Side-chain swaps in a minibinder designed against a Fodinicola VapC toxin

The target was a VapC family toxin of a type II toxin-antitoxin system from Fodinicola, possibly a single domain of the protein.

Target sequence: MIYFDTSAIVRLVIPHDWTRSLRSYLGRLANLRWVTSVIAVVETNRALMREGATERELAIGGRYLAEFRKVGVTDEVVQSAIAIPSRTLKSLDAIHVASALEVGAEVLVTYDKTMIKAARDAGLRTASPGLDESRS

Starting binder sequence: SLSEEDKIAFRFDLAMHLRLFGFKKEGDEILELMQNGTEDELQEVVDKYMKLAEENGIEDWKDFQ

A model of the two together, with the target as the first chain:
């Protein structure tokens, strides 16, 4: 399973930096199931609105979100999120990392640097296609 | 001609838009061939389904500017 946070989902829906690299990365992994948190439904719609998405782009966002299995914010996820030792990780980002760990995701796809660090420190692989190549 | 990365991104975006707009089987075929098919098999199917997408007004899959 590939877990996406909201920063990755938004890059699938509307034009953004690294969108092409992200699509190429996912094209190489087309056999893996897509997973996110239930909170990503709210976060993605809010992010698209802030970026000035058209009604068509919002509809495409909804169709993309339907492709994902959603992890619920269960008691287990909440306790896991609380246990993440990062002092800079925000609450919803902690829910994303905890959710990715809960489903045993093979990789967390995100462009958020504090989430990348927290996930790797917890033993979770991360990918930020395009951003990874530009960090040499 | 397109780089290999650009070609993969194109095919992925076409496949996803087909899936999202009522052509789930056609999109899935592209994705499966991207993993398990030959280039010739994949290109033949991509060409066919590009025409299908155009005929049905599914054009958002094209490269973002």
């Amino acid at each position: 399973m590939i877990y996406f946070d909201t920063s990755a989902i938004v890059r699938l829906v509307i034009p953004h930096d690294w969108t092409r690299s992200l699509r190429s990365y996912l094209g190489r992994l087309a056999n893996l199931r897509w997973v996110t948190s239930v909170i990503a439904v709210v976060e993605t719609n809010r992010a698209l609105m802030r970026e000035g998405a058209t009604e068509r782009e919002l509809a495409i966002g909804g169709r993309y979100l339907a492709e994902f299995r959603k992890v619920g914010v269960t008691d287990e996820v909440v306790q896991s999120a609380i246990a993440i030792p990062s002092r800079t990780l925000k609450s919803l980002d902690a829910i994303h990392v905890a959710s990715a760990l809960e489903v045993g995701a093979e990789v967390l796809v995100t462009y958020d640097k504090t989430m990348i660090k927290a996930a790797r420190d917890a033993g979770l692989r991360t990918a930020s296609p395009g951003l990874d190549e530009s960090r040499s | 001609s397109l780089s290999e990365e650009d070609k993969i991104a194109f095919r992925f975006d076409l496949a996803m838009h087909l899936r999202l707009f009522g052509f789930k089987k056609e999109g899935d075929e592209i994705l499966e061939l991207m993993q398990n098919g030959t280039e010739d098999e994949l290109q033949e199917v991509v060409d066919k389904y590009m025409k299908l997408a155009e005929e049905n007004g599914i054009e958002d899959w094209k490269d973002f500017q």

All structures and outcomes described here came from computation, and none was measured experimentally.

Trial 1 introduced D6E/F12L/H17G into the starting design, which served as the template, the best design so far. On this prediction, the swaps would make binding far weaker. In the template, binder D6 formed a salt bridge with target R20, binder F12 lay against target R23, L26, G27 and W34, and binder H17 grazed target Y64. The variant could not be placed reliably on the target. Leucine may have underfilled the site of the aromatic ring, and glycine may have loosened helix 1, but these effects were not separated.

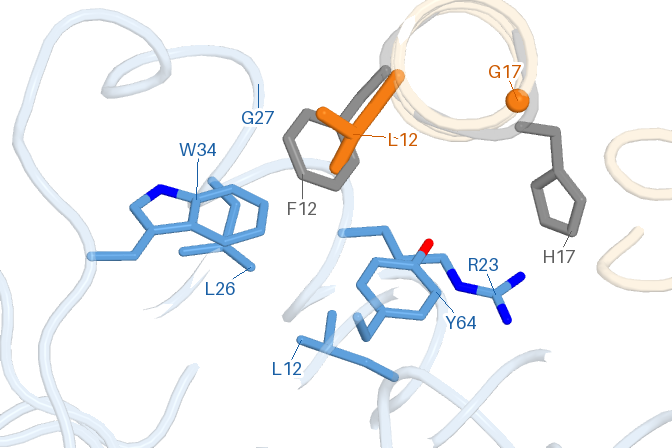
Binder swaps F12L and H17G near target R23, L26, G27, W34 and Y64, with old side chains in gray, new ones in orange and target residues in blue. These views use one predicted model apiece and draw its polar contacts as dashes; the text follows the consensus of the predictions, so the two can differ.

In trial 2, when R19Y was introduced into the template, predicted binding was weakened. Binder R19, on helix 1, had formed a salt bridge with target E67. Tyrosine still touched that glutamate and hydrogen-bonded to it, while neighbouring binder L20 lost contact with it. A neutral hydroxyl was apparently a poor substitute for a positive charge, and arginine was retained.

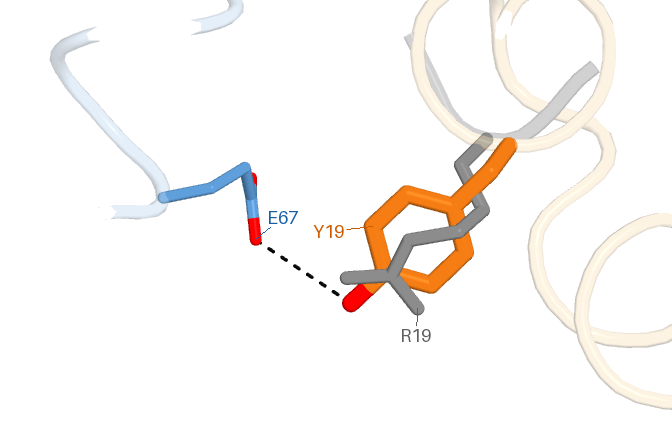
Binder swap R19Y beside target E67.

Trial 3 tested A9E/F12Q/F64W, and binding was expected to decrease sharply relative to the template. Binder A9 had fitted against target R20, R23 and S24, one helical turn from binder F12, while binder F64, in the terminal loop, rested on target P15, T19 and R23. No dependable bound arrangement emerged for the variant. Crowding at the alanine site or loss of the nonpolar ring at position 12 could have contributed, although no single swap could be blamed.

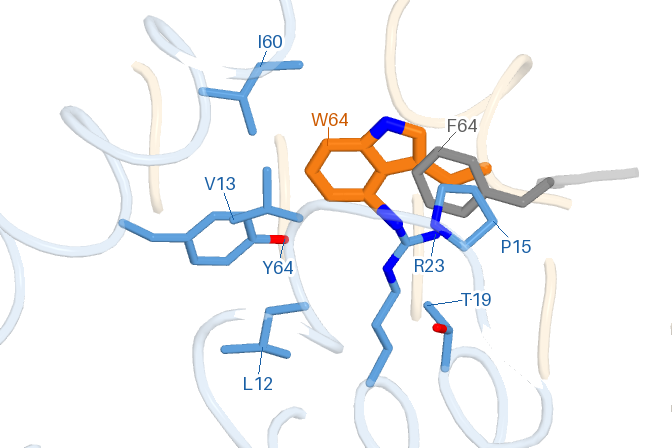
Binder swap F64W with target residues including P15, T19 and R23.

With I8L/Q35V in place in trial 4, the target was predicted to be engaged far worse than by the template. Binder Q35, on helix 2, had hydrogen-bonded to the backbone of target G27 and R28. Valine, whose side chain cannot make such bonds, kept only the contact with target A30. On helix 1, leucine at position 8 still met target S24 and R28 but no longer G27, and binder A9 lost target S24. The missing hydrogen bonds and looser fit were both plausible causes, and neither swap was kept.

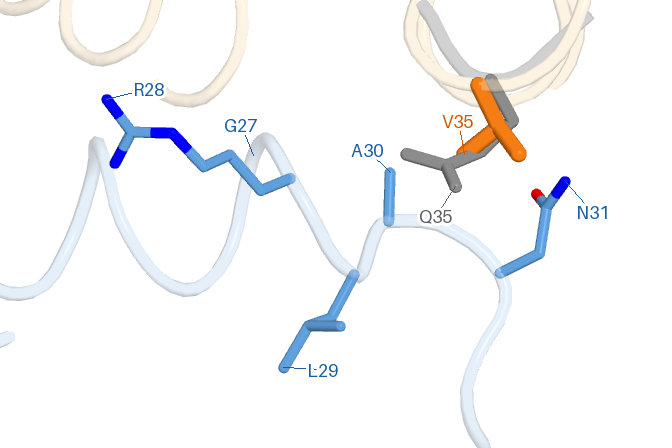
Binder swap Q35V beside the target segment from G27 to N31.

Following M16W in trial 5, the binder was predicted to bind more weakly. Binder M16, on helix 1, lay against the aromatic target residues W34 and Y64. Tryptophan preserved both contacts and also reached target E67, but binder Q35 lost its hydrogen bond to the target R28 backbone. The rigid ring may have shifted the binder where flexible methionine could adapt, so an added contact need not mean a better interface. Methionine stayed.

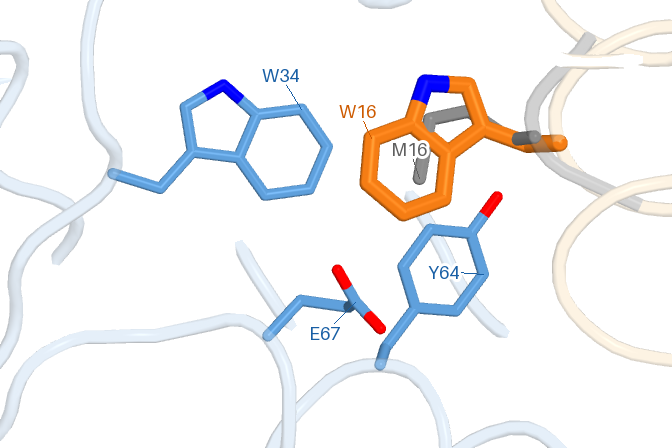
Binder swap M16W with target W34, Y64 and E67.

With L20V/Q35E/D60Q in trial 6, the modelled association seemed to deteriorate greatly. Binder L20 had lain against target R63, Y64 and E67, with a backbone hydrogen bond to R63. Binder D60, on helix 4, had touched target I60 and formed a salt bridge with target R56. The variant's position on the target was too uncertain to assign contacts. Chemically, the swaps shortened a nonpolar side chain, removed the hydrogen-bond donor at position 35 and neutralised a salt-bridge partner, any of which might have mattered. The template was unchanged.

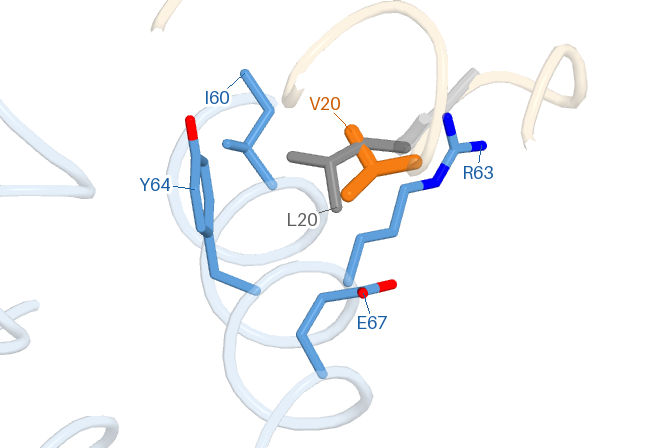
Binder swap L20V with target I60, R63, Y64 and E67.

Trial 7 made the single swap L31E, which on this prediction would make binding far weaker. Binder L31, on helix 2, had rested on target A30, which the glutamate scarcely reached. Binder E5 also came close to the like-charged target E133. A carboxylate probably suited the small nonpolar patch poorly, and the repulsion elsewhere may have added to the cost. Leucine was retained.

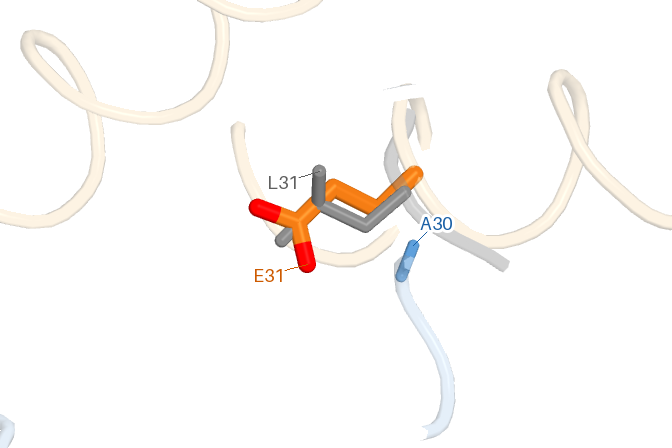
Binder swap L31E beside target A30.

In trial 8, when F10Y/M16Q was introduced into the template, computed binding was weakened. Neither residue at binder position 10 made lasting contact with the target, and glutamine at position 16 still lay against target W34 and Y64. Binder E5 and F64 gained contacts with target S24 and V13, respectively, but binder A9 lost target R20 and binder Q35 lost its bond to the target R28 backbone. A polar amide may have suited the aromatic patch less well than methionine, although an effect of F10Y could not be excluded. Both swaps were dropped.

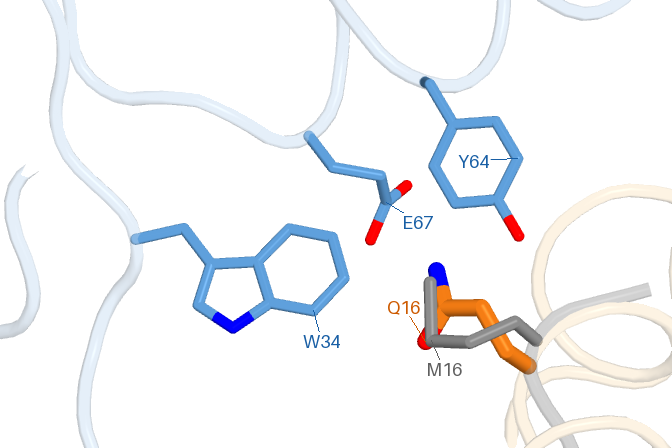
Binder swap M16Q with target W34, Y64 and E67.

Trial 9 tested D13N, and binding was expected to increase relative to the template. Binder D13, on helix 1, had lain against target R23 and formed a salt bridge with it. Asparagine kept the contact and made a hydrogen bond instead, while binder F21 lost touch with target I60. A neutral partner for this arginine appeared to be sufficient, but the contacts did not explain why it was preferred. The D13N variant became the template.

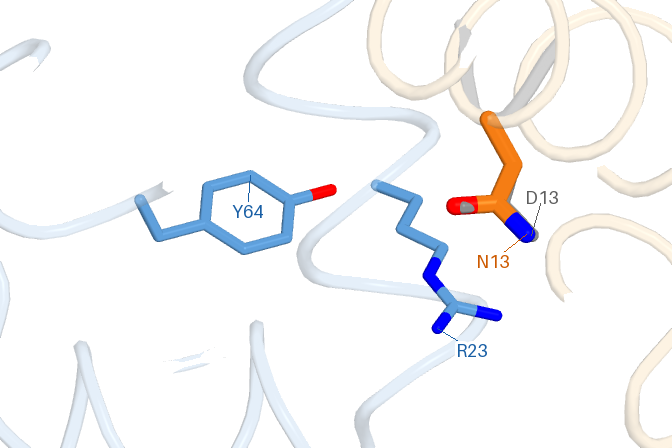
Binder swap D13N with target R23 and Y64.

With H17A/L20Y/D60F in place in trial 10, the target was predicted to be engaged far worse than by the new template. Binder H17 had only brushed target I60 and Y64, whereas binder L20 and D60 had made closer contacts along the same target helix. No trustworthy complex was obtained. Tyrosine may have been too bulky for the leucine site, and phenylalanine could not have preserved the salt bridge to target R56. None of the swaps was carried forward.

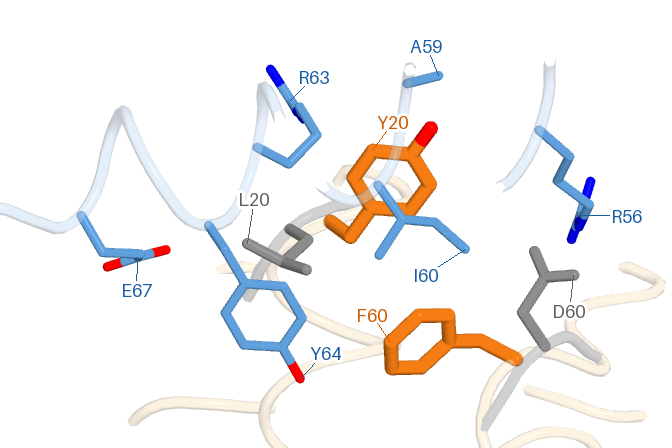
Binder swaps L20Y and D60F with target residues including R56, I60, R63, Y64 and E67.

Following L20I/D63N in trial 11, the binder was predicted to bind about as strongly as before. Isoleucine reproduced the leucine contacts with target R63, Y64 and E67, including the backbone hydrogen bond. Binder D63, on helix 4, had touched target P15 and formed a salt bridge with target R23, whereas asparagine made no persistent contact. Binder M16 gained target E67 and binder F21 regained target I60, which may have offset that loss. The template was kept.

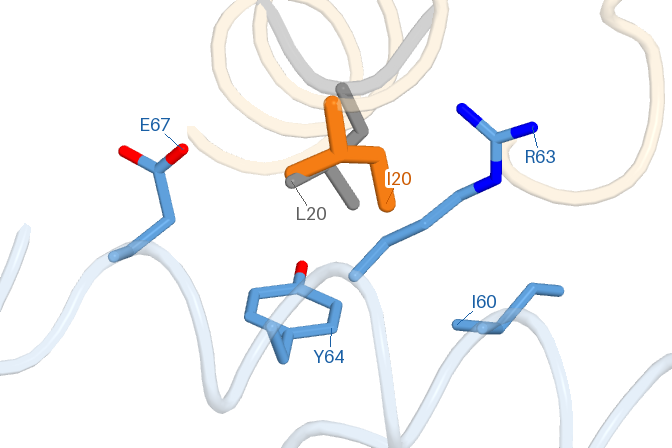
Binder swap L20I in trial 11, with target I60, R63, Y64 and E67.

With L20I/D40E/F64W in trial 12, the modelled association seemed to hold. Isoleucine again preserved the contacts at position 20, and binder M16 again reached target E67. Binder position 40, on helix 3, made no sustained target contact with either side chain. Binder F64 only grazed target R20 in this template, and tryptophan settled against it more fully. These additions brought no evident net benefit, and the swaps were not adopted.

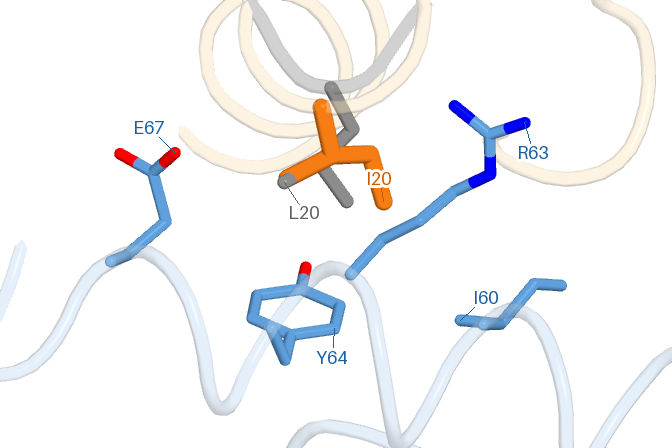
Binder swap L20I in trial 12, with target I60, R63, Y64 and E67.

Trial 13 combined L20I/D63N/F64W, which on this prediction would make binding stronger. Binder I20 retained the leucine contacts. Binder N63 stayed against target P15 and exchanged the salt bridge to target R23 for a backbone hydrogen bond, and binder W64 also made a backbone hydrogen bond with that arginine. Binder M16 and H17 gained contacts with target E67 and Y64, respectively. Only F64W distinguished this variant from trial 11, so tryptophan helped in this background, although its combination in trial 12 had brought no gain. Positions 63 and 64 may have acted together to seat the binder's tail at target R23. All three swaps entered the template.

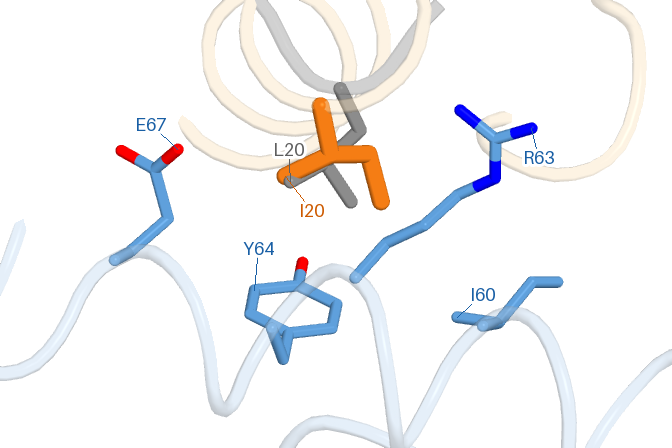
Binder swap L20I in trial 13, with target I60, R63, Y64 and E67.

In trial 14, when F10M/N36H was introduced into the template, predicted binding was improved. Neither binder position 10, on helix 1, nor position 36, on helix 2, contacted the target consistently before or after the swaps. Binder H17 moved its contact from target Y64 to I60. An indirect effect on the binder's helices was possible, but the contacts neither explained the gain nor assigned it to one swap. Both were carried forward.

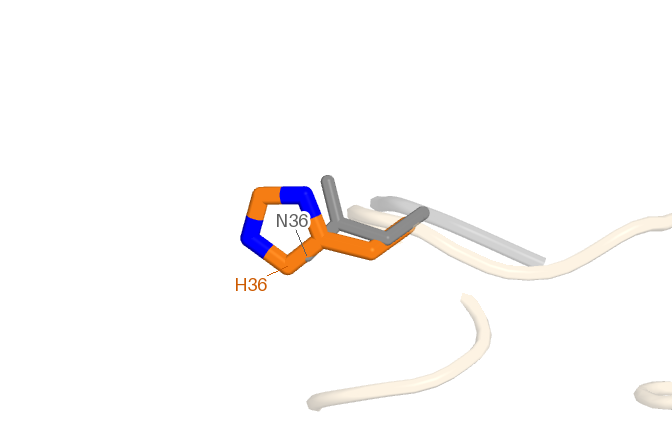
Binder swap N36H, with no target residue near enough to be shown.

Trial 15 tested I20P, and binding was expected to fall far below that of the template. Proline still touched target R63 but lost the backbone hydrogen bond to it, along with the contacts with target Y64 and E67. Binder A9 gained target R20, while binder Q35 lost its bond to the target R28 backbone. Because proline lacks an amide hydrogen and restricts the backbone, it probably distorted this part of helix 1. Isoleucine was retained.

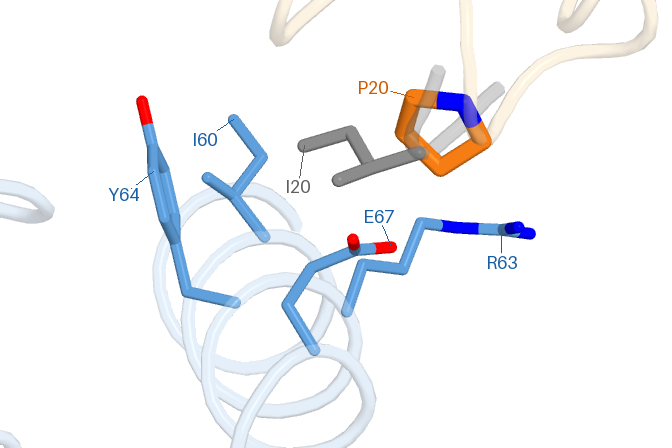
Binder swap I20P with target I60, R63, Y64 and E67.

With I20T in place in trial 16, the target was predicted to be engaged far worse than by the template. Threonine kept both the contact and the backbone hydrogen bond with target R63 but no longer reached target Y64 or E67. Binder H17 and D60 also parted from target I60. Since threonine is branched like isoleucine but smaller and polar, the result suggested that this site needed nonpolar bulk as well as the hydrogen bond. The swap was discarded.

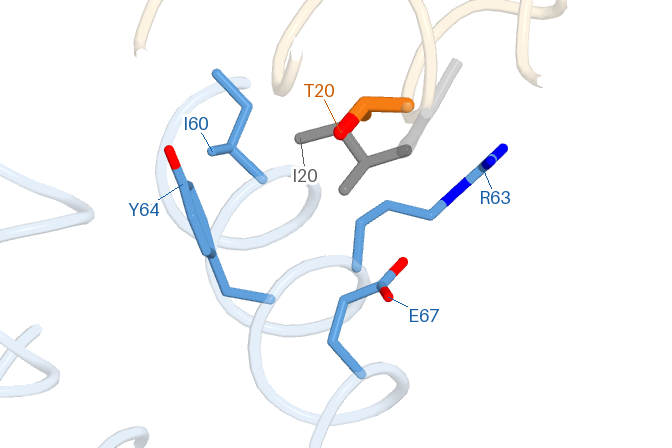
Binder swap I20T with target I60, R63, Y64 and E67.

Following I20Y/F21Y in trial 17, the binder was predicted to bind far more weakly. Binder Y20 kept the isoleucine contacts, reached target I60 and hydrogen-bonded to target E67. The ring at binder position 21 stayed on target I60 but exchanged target R63 for R56. Elsewhere, binder M16 lost target E67, binder H17 lost target I60, and binder Q35 lost its bond to the target G27 backbone. The larger side chains may have gained local contacts at the expense of the overall fit, although neither was tested alone. The template stood.

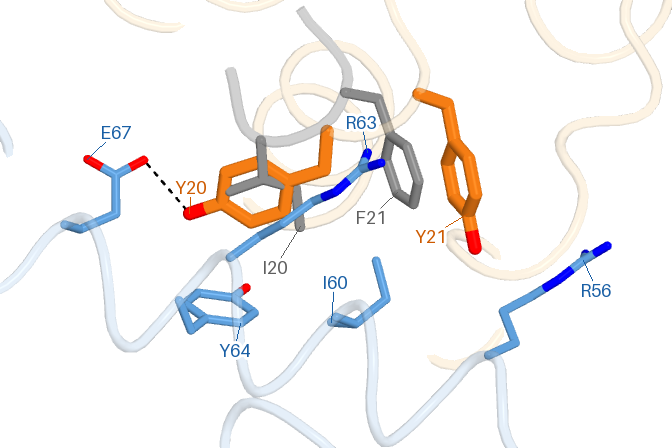
Binder swaps I20Y and F21Y with target R56, I60, R63, Y64 and E67.

The best design overall came from trial 14 and carried F10M/D13N/L20I/N36H/D63N/F64W. Its interface was modelled with confidence, and its predicted binding was far better than that of the starting design.

Final binder sequence: SLSEEDKIAMRFNLAMHLRIFGFKKEGDEILELMQHGTEDELQEVVDKYMKLAEENGIEDWKNWQ

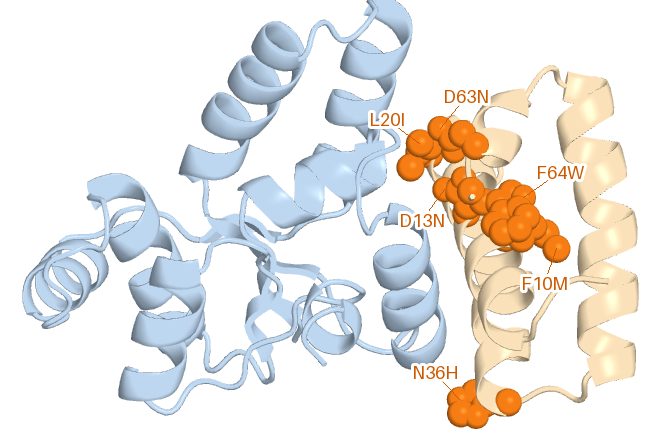
The whole final complex, with the target in pale blue, the binder in pale orange and side chains that differ from the start as orange spheres.

Taken together, the predictions favored a binder whose helix 1 laid closely fitting nonpolar side chains across the target. Binder I8, A9 and F12 covered the target helix from R23 to R28, flexible binder M16 met target W34 and Y64, and binder I20 and F21 covered the target helix from I60 to E67. Leucine also served at position 20. Around this core, the favored design paired binder D6, R19 and D60 with oppositely charged target R20, E67 and R56. It placed binder L31 on target A30 and the amide of binder Q35 against the target backbone. At target R23, the predictions preferred neutral asparagine to aspartate at binder position 13, with binder N63 and W64 together nearby. Binder M10 and H36 helped as a pair without a clear contact role.

The predictions disfavored proline or threonine at binder position 20, glutamate at 31, tryptophan at 16 and tyrosine in place of the charge at 19. Replacing binder F12, Q35 or D60, or placing tyrosine at 20, also accompanied large predicted losses, but those swaps were seen only in combinations, so their individual costs remained uncertain.